# Substitutions in a nanobody designed against LpqV

The target is the LpqV protein of Mycobacteriaceae.

Target sequence: MTTAVGAPAESTEDDYFQACMAARTWMEQRGDDLRVQIEPYLAMVQSTQSAGPATFGAPWSELSAGQQSAVIVAVEAAADRMCG

Starting nanobody (VHH), numbered sequentially rather than by an antibody scheme: QVQLVESGGGLVQAGGTLKLSCAASGSIPIFIAMAWYRQAPGKQRELVASINRNGEIHYADSVKGRFTISKDNAENTLYLRMNSLKPEDTAVYYCKAIDFAGRRVDPYWGQGTQVTVSS

Folding the sequences together gives this model.
Amino acid sequence: MTTAVGAPAESTEDDYFQACMAARTWMEQRGDDLRVQIEPYLAMVQSTQSAGPATFGAPWSELSAGQQSAVIVAVEAAADRMCG
Amino acid sequence: QVQLVESGGGLVQAGGTLKLSCAASGSIPIFIAMAWYRQAPGKQRELVASINRNGEIHYADSVKGRFTISKDNAENTLYLRMNSLKPEDTAVYYCKAIDFAGRRVDPYWGQGTQVTVSS
């Protein structure tokens, strides 16, 4: 599931901020309701496997379970503009 | 571990004012962000307002101009002042915080406080 990972979320504050802001920026470009963009965004970053700030500088599949959880926390927070 | 406890809910007539509090227990974290959410019966939980550590504030369109979010860092307490209350504001209100402990990032939720606005 794009929004369910069973490990405690692990990241640095900077990695969290960068992942959250990447998601927020993407969502703000696409419409009025950022929350409807959570699932499409997570599906994209998980399938694309890019090594950018959205996934802590590494492809999704190379992240630990804790890092994957932290990306999900960051993306859900981005929809509510809680990046810090 | 952080615990969040909401208070200040109750029954109020339309047009009235309430002030909700969310007290955080534990060591003094500087939360990355905090927010108020609400959930009316039969509806999904929705964001009401958020406040970031950098001071950025966001309000849902439905409450903009009537509600004010604020945070007292010394007391580690989040507030929501609700003016001009309407029956559609009736809901359980929840506090959320996002915190770091070392390399662990955790969202925390309170248990909620009921707000009922009578016509």

All structures and effects on binding described here are inferred by computation, not observed in experiments.

Trial 1. The nanobody receives His58→Tyr in CDR2 and Ile98→Val, Phe100→Gln and Val105→Trp in CDR3. By the model, it is far less likely to bind, so the starting design remains the parent sequence. In the parent, His58 hydrogen-bonds to target Arg81, Ile98 rests on target Met82, and Phe100 and Val105 both meet target Tyr16. The variant has no reliable predicted pose, and the loss cannot be assigned to any one substitution.

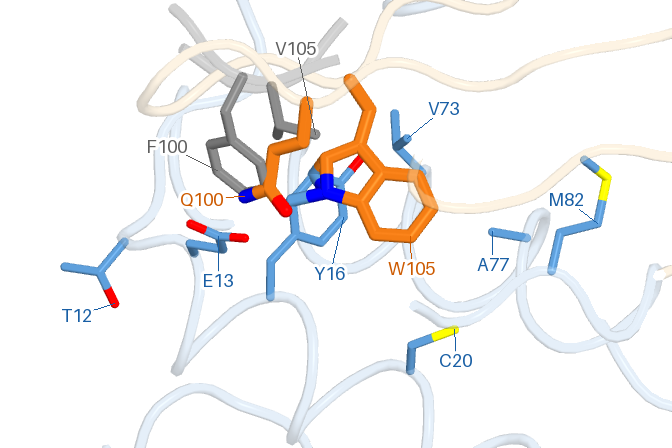
Val105→Trp and Phe100→Gln, with old side chains in gray, new ones in orange, and target residues including Glu13, Tyr16 and Val73 in blue. The close-ups each come from a single predicted structure, whose polar contacts are dashed; only those that persist from model to model count as bonds in the text.

Trial 2. Pro29→Ser, in CDR1, makes binding more likely in the model and is carried forward. Neither residue keeps a steady contact with the target, so contacts do not explain the gain. Serine allows backbone conformations that proline forbids, which may help the loop indirectly.

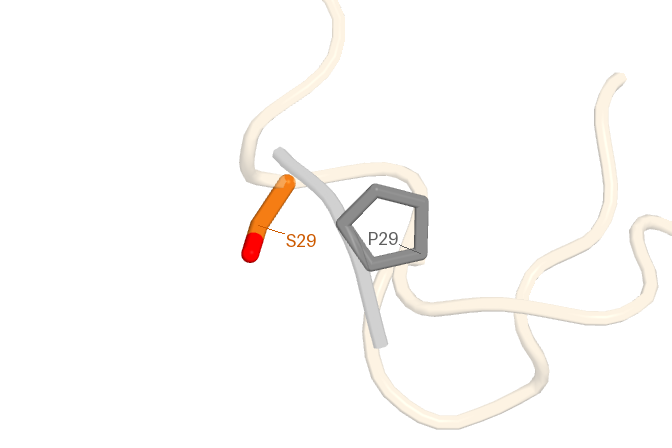
Pro29→Ser, with the earlier nanobody superimposed on the new pose and no target residue near enough to be drawn.

Trial 3. With Val105→Leu in CDR3, the predicted likelihood of binding is about the same, and the parent sequence is retained. Leucine preserves the backbone hydrogen bond with target Ala9 and the packing against Ala9 and Tyr16, but trades Ala70 for Val73. Elsewhere, nanobody Phe100 reaches target Ser11, while nanobody Lys96 leaves target Met82. These gains and losses may roughly cancel.

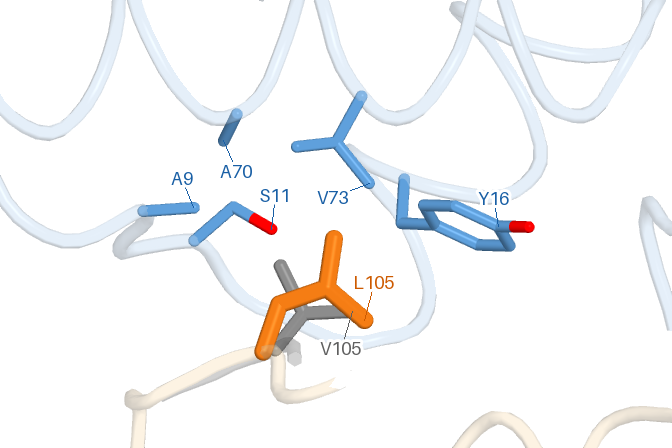
Val105→Leu beside target Ala9, Tyr16, Ala70 and Val73.

Trial 4. Pro107→Leu, further along CDR3, gives a design that the model finds more likely to bind, and this becomes the parent sequence. Both residues lie against Val73, on a target helix. The longer, more flexible leucine may fit this nonpolar surface better. The gain comes even though nanobody Lys96 and Val105 lose their contacts with target Met82 and Tyr16, respectively.

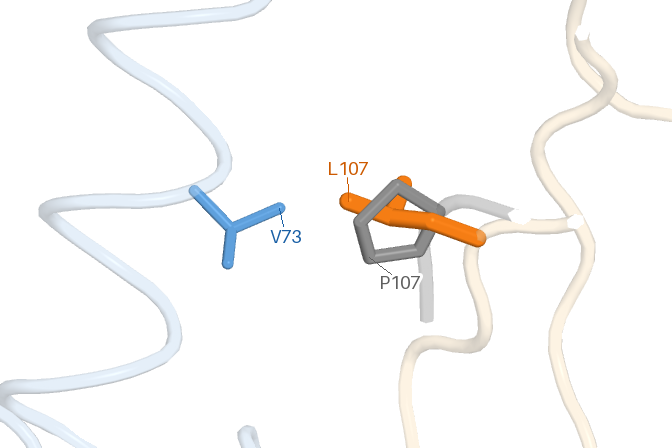
Pro107→Leu next to target Val73.

Trial 5. After Phe100→Arg in CDR3, predicted binding is much less likely, and the substitution is discarded. The phenyl ring sits against target Thr12, Glu13 and Tyr16, whereas the arginine variant cannot be placed on the target with confidence. Arginine could in principle pair with Glu13, but a flexible, charged side chain appears to be a poor replacement for the ring's packing.

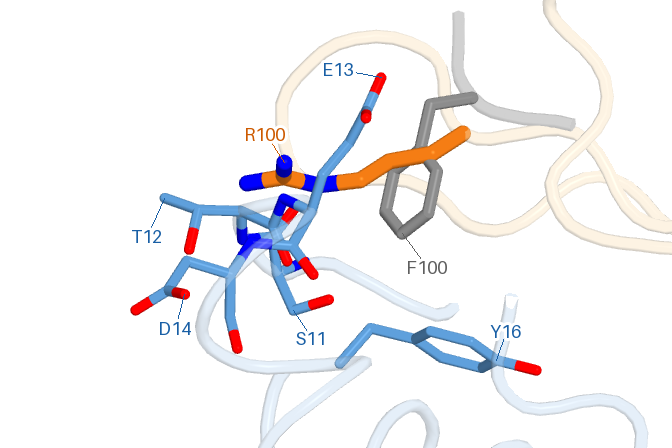
Phe100→Arg superimposed on the parent's pose, with target Thr12, Glu13, Asp14 and Tyr16.

Trial 6. Ile32→Val shortens a CDR1 side chain by one carbon and leaves the design about as likely to bind, by the model. Isoleucine packs against target Tyr16, while valine only grazes Tyr16, Cys83 and Gly84. The extra carbon therefore seems to contribute little. The parent sequence keeps isoleucine.

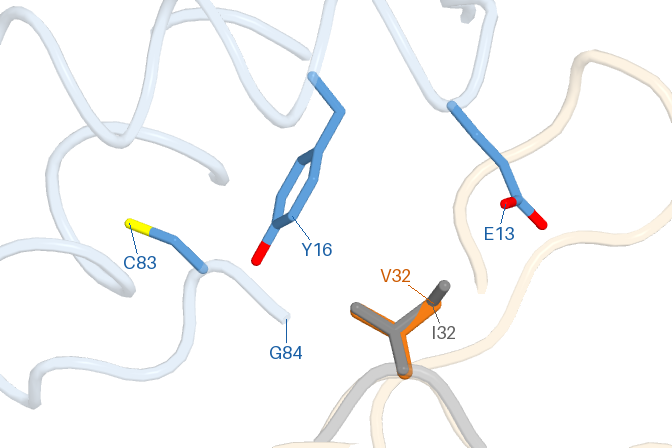
Ile32→Val with target Glu13, Tyr16, Cys83 and Gly84.

Trial 7. Asn52→Phe, in CDR2, sharply lowers the modelled likelihood of binding and is not kept. Asparagine hydrogen-bonds to the backbone of target Arg81 and Gly84, in the terminal loop, and lies against Met82 and Gly84. Phenylalanine contacts Met82, Cys83 and Gly84 but can form neither bond. Nanobody Ser50 also loses its bond to the backbone of target Asp80, and nanobody Asn54 its packing against Gly84. The ring probably crowds the loop, at a cost that new contacts from nanobody Ile32 and Tyr37 do not repay.

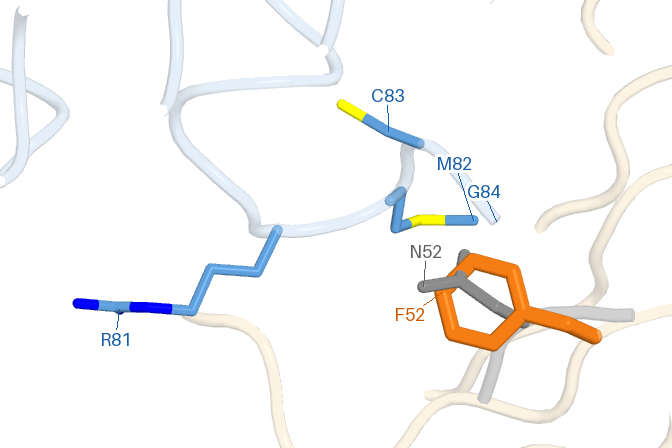
Asn52→Phe beside target Arg81, Met82, Cys83 and Gly84.

Trial 8. Asn52→Leu places an aliphatic residue at the same site. The model rates this variant far less likely to bind, and the parent sequence stands. Leucine still touches target Met82 and Gly84, but without asparagine's hydrogen bonds. Although nanobody Arg103 gains packing against target Ser11, nanobody Ser50 and Asn54 lose the same contacts as with phenylalanine. The repetition suggests that a bulky nonpolar group here disturbs its CDR2 neighbours.

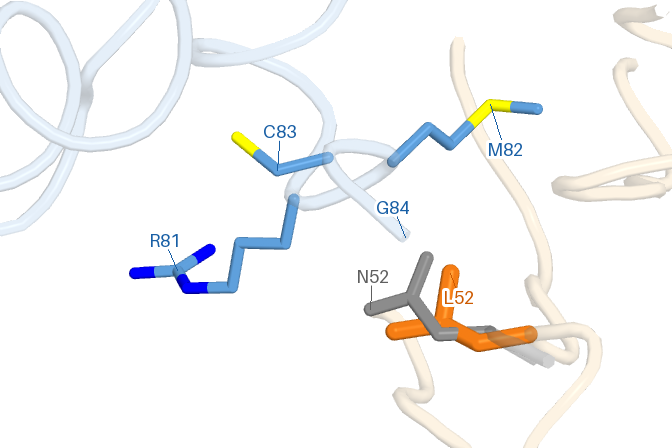
Asn52→Leu with target residues Arg81 to Gly84.

Trial 9. Ile98→Arg, Phe100→Trp, Arg103→Lys and Val105→Lys are made together in CDR3. Binding becomes far less likely in the model, and none is carried forward. Arg98 keeps isoleucine's contact with target Met82 and adds a salt bridge to Asp80, while Trp100 still meets target Glu13 and Tyr16. However, the backbone hydrogen bonds from positions 103 and 105 to target Ser11 and Ala9 disappear, and Lys105 has no stable partner. Nanobody Tyr37 loses its packing against target Asp80, and Ser50 its bond to that residue. The new salt bridge apparently cannot offset this disruption, though no single cause is isolated.

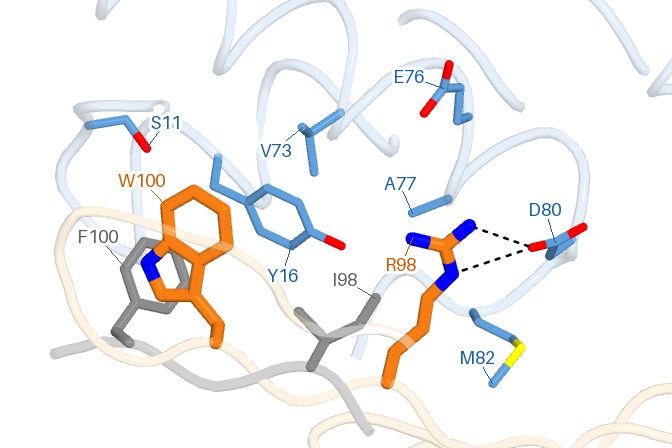
Phe100→Trp and Ile98→Arg with target residues including Ser11, Tyr16, Asp80 and Met82.

Trial 10. Ala101→Ser adds a hydroxyl group to CDR3, with essentially no change in how likely the design is predicted to bind. Neither residue engages the target consistently, so the hydroxyl presumably has nothing to gain or disturb at the interface. Alanine stays in the parent sequence.

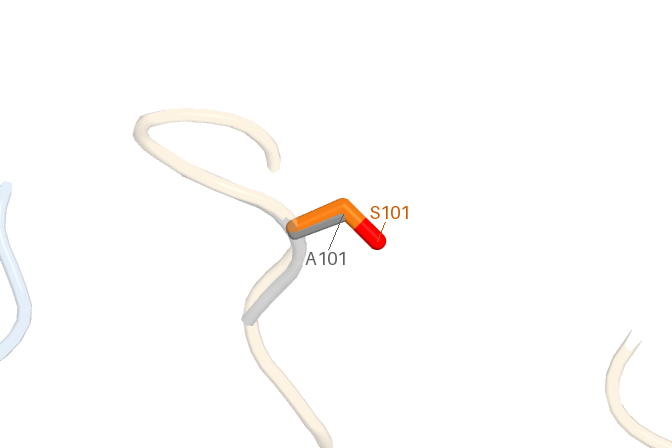
Ala101→Ser, with no target residue close enough to be shown.

Trial 11. The CDR2 substitution Ser50→Glu makes the nanobody much less likely to bind, according to the model, and is dropped. Serine hydrogen-bonds to the backbone of target Asp80, whereas glutamate loses this bond and lies against Arg81 and Met82. A carboxylate cannot donate a hydrogen bond as a hydroxyl does, and its negative charge may be unfavorable near Asp80.

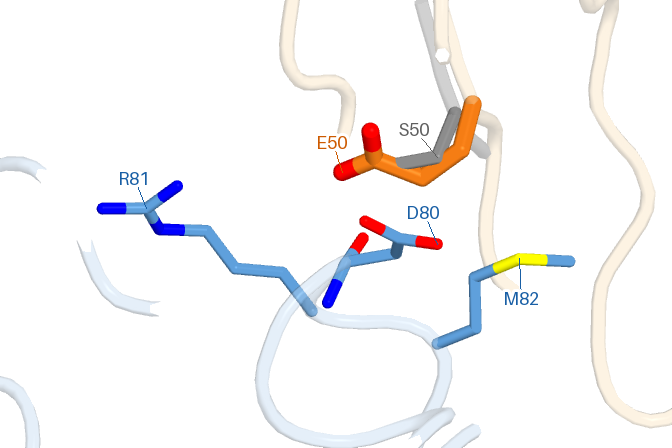
Ser50→Glu beside target Asp80, Arg81 and Met82.

Trial 12. With Asn54→Thr in CDR2, the model finds binding neither more nor less likely to any clear degree, and the parent sequence is unchanged. Asparagine rests against target Gly84, which threonine only brushes. This contact at the very end of the target chain seems to matter little.

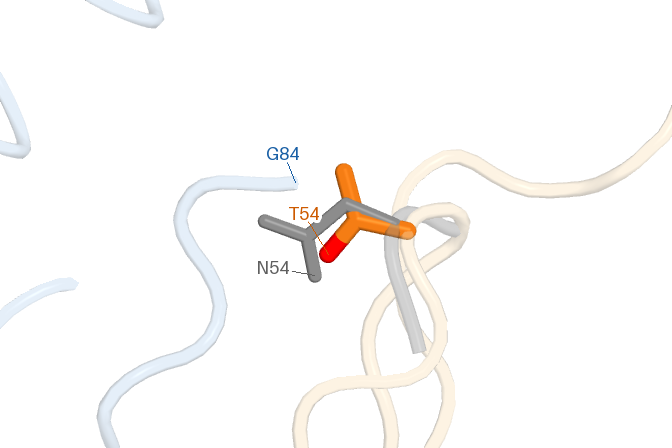
Asn54→Thr next to target Gly84.

Trial 13. Phe100→Pro, in CDR3, brings a large fall in the computed likelihood of binding and is rejected. No dependable pose emerges for the variant. Proline offers much less surface than phenylalanine to cover target Thr12, Glu13 and Tyr16, and it also constrains the backbone. Either effect could contribute.

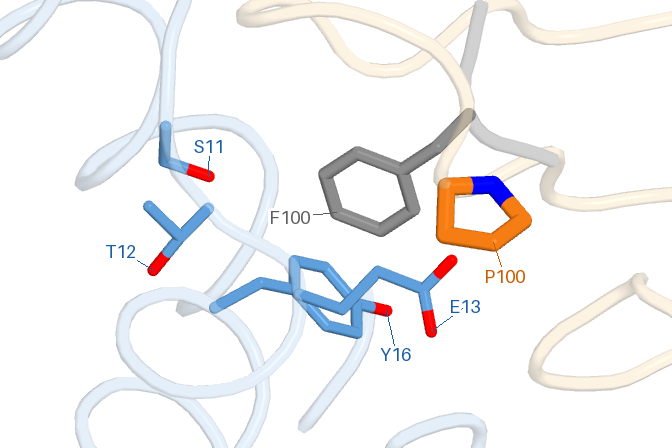
Phe100→Pro overlaid on the parent's pose, with target Ser11, Thr12, Glu13 and Tyr16.

Trial 14. A nanobody carrying Phe100→Lys is far less likely to bind, by the model, so phenylalanine is retained. Lysine still lies along target Thr12 and Glu13 and adds a hydrogen bond to the Ser11 backbone, but it loses Tyr16. Nanobody Val105 picks up Tyr16 while giving up both its backbone bond and its packing with target Ala9. Together with the arginine and proline results, this suggests that the ring's fit against Tyr16 helps hold CDR3 in place.

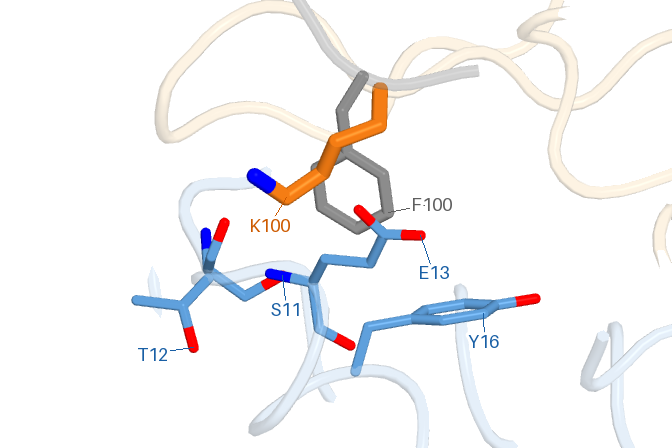
Phe100→Lys with target Ser11, Thr12, Glu13 and Tyr16.

Trial 15. Ile30→Thr and Ile32→Val in CDR1 are combined with Asn52→Ala in CDR2 and Val105→Leu in CDR3. The model judges the result more likely to bind, and it becomes the parent sequence. Position 30 has no lasting target contact before or after, and Val32 maintains packing against target Tyr16. Leu105 keeps valine's contacts with target Ala9 and adds Tyr16, Ala70 and Val73. Ala52 gives up asparagine's hydrogen bonds and touches only target Gly84, yet nanobody Ser50 keeps its bond to target Asp80. This suggests that bulk, more than the loss of asparagine's bonds, penalized phenylalanine and leucine at position 52. No substitution can be credited individually: Ile32→Val and Val105→Leu were each neutral alone, the latter in an earlier parent, and the other two are not tested separately.

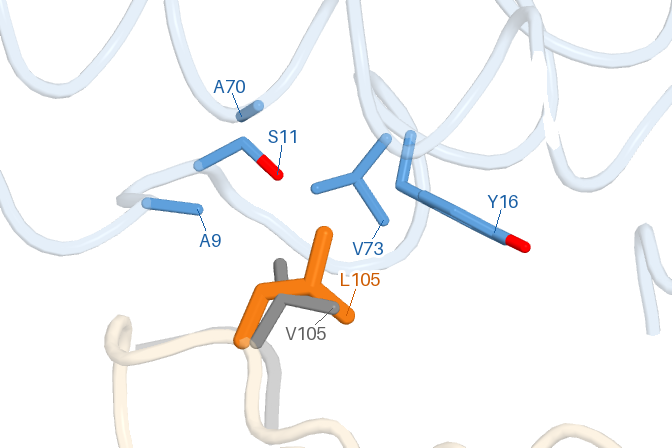
Val105→Leu among target Ala9, Ser11, Tyr16, Ala70 and Val73.

Trial 16. The reversions Val32→Ile and Leu105→Val accompany Arg53→Ser in CDR2 and Asp99→Asn in CDR3. This design is predicted to be less likely to bind and is not adopted. Position 53 exchanges a salt bridge with target Glu13 for a hydrogen bond to the Gly84 backbone. Val105 holds target Ala9 and Tyr16 but no longer reaches Ala70 or Val73. Ile32 still meets target Tyr16, and position 99 remains without a steady contact. The lost salt bridge and reduced packing are both plausible causes, but the trial cannot separate them.

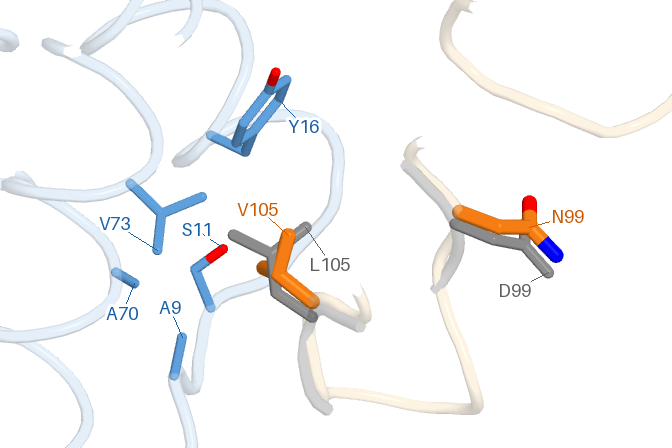
Leu105→Val and Asp99→Asn with target Ala9, Tyr16, Ala70 and Val73.

The best design overall is that of trial 15, which carries Pro29→Ser, Ile30→Thr, Ile32→Val, Asn52→Ala, Val105→Leu and Pro107→Leu. By the model, it is far more likely to bind than the starting nanobody, and its interface is predicted with confidence.

Final sequence: QVQLVESGGGLVQAGGTLKLSCAASGSISTFVAMAWYRQAPGKQRELVASIARNGEIHYADSVKGRFTISKDNAENTLYLRMNSLKPEDTAVYYCKAIDFAGRRLDLYWGQGTQVTVSS

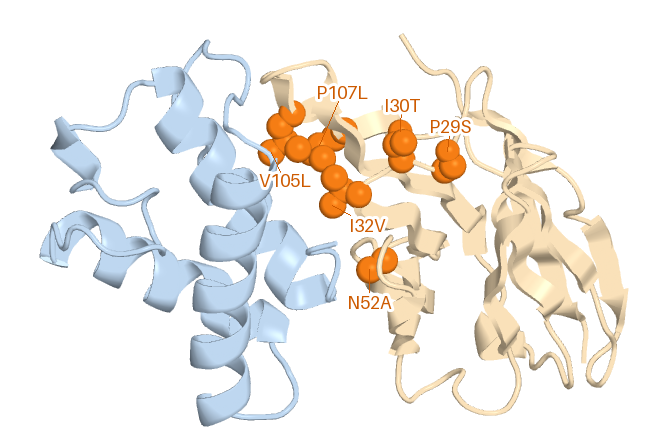
The final complex, with the target in pale blue, the nanobody in pale orange and the side chains that differ from the start as orange spheres.

Against LpqV, the predictions favor a CDR3 that combines nonpolar packing with backbone pairing. Phe100 covers target Thr12, Glu13 and Tyr16, aliphatic residues at 32 and 105 also meet Tyr16, and leucines at 105 and 107 share target Val73. The backbones of nanobody residues 103 and 105 bond to target Ser11 and Ala9.

At the target's other end, the favored design surrounds Met82 with nanobody Ala33, Ala35 and Ile98. Its Tyr37 and Ser50 hydrogen-bond to target Asp80, His58 bonds to target Arg81, and Arg53 and Glu56 form salt bridges with target Glu13 and Arg24. Of these nanobody positions, only 50 is tested alone, and there the small hydroxyl side chain is preferred. Position 52 accommodates alanine or a hydrogen-bonding asparagine.

The predictions argue against arginine, lysine or proline at 100, bulky nonpolar residues at 52 and glutamate at 50, while tolerating conservative changes at 32, 54, 101 and 105. They favor added packing that leaves the backbone hydrogen bonds to target Ala9, Ser11 and Asp80 intact.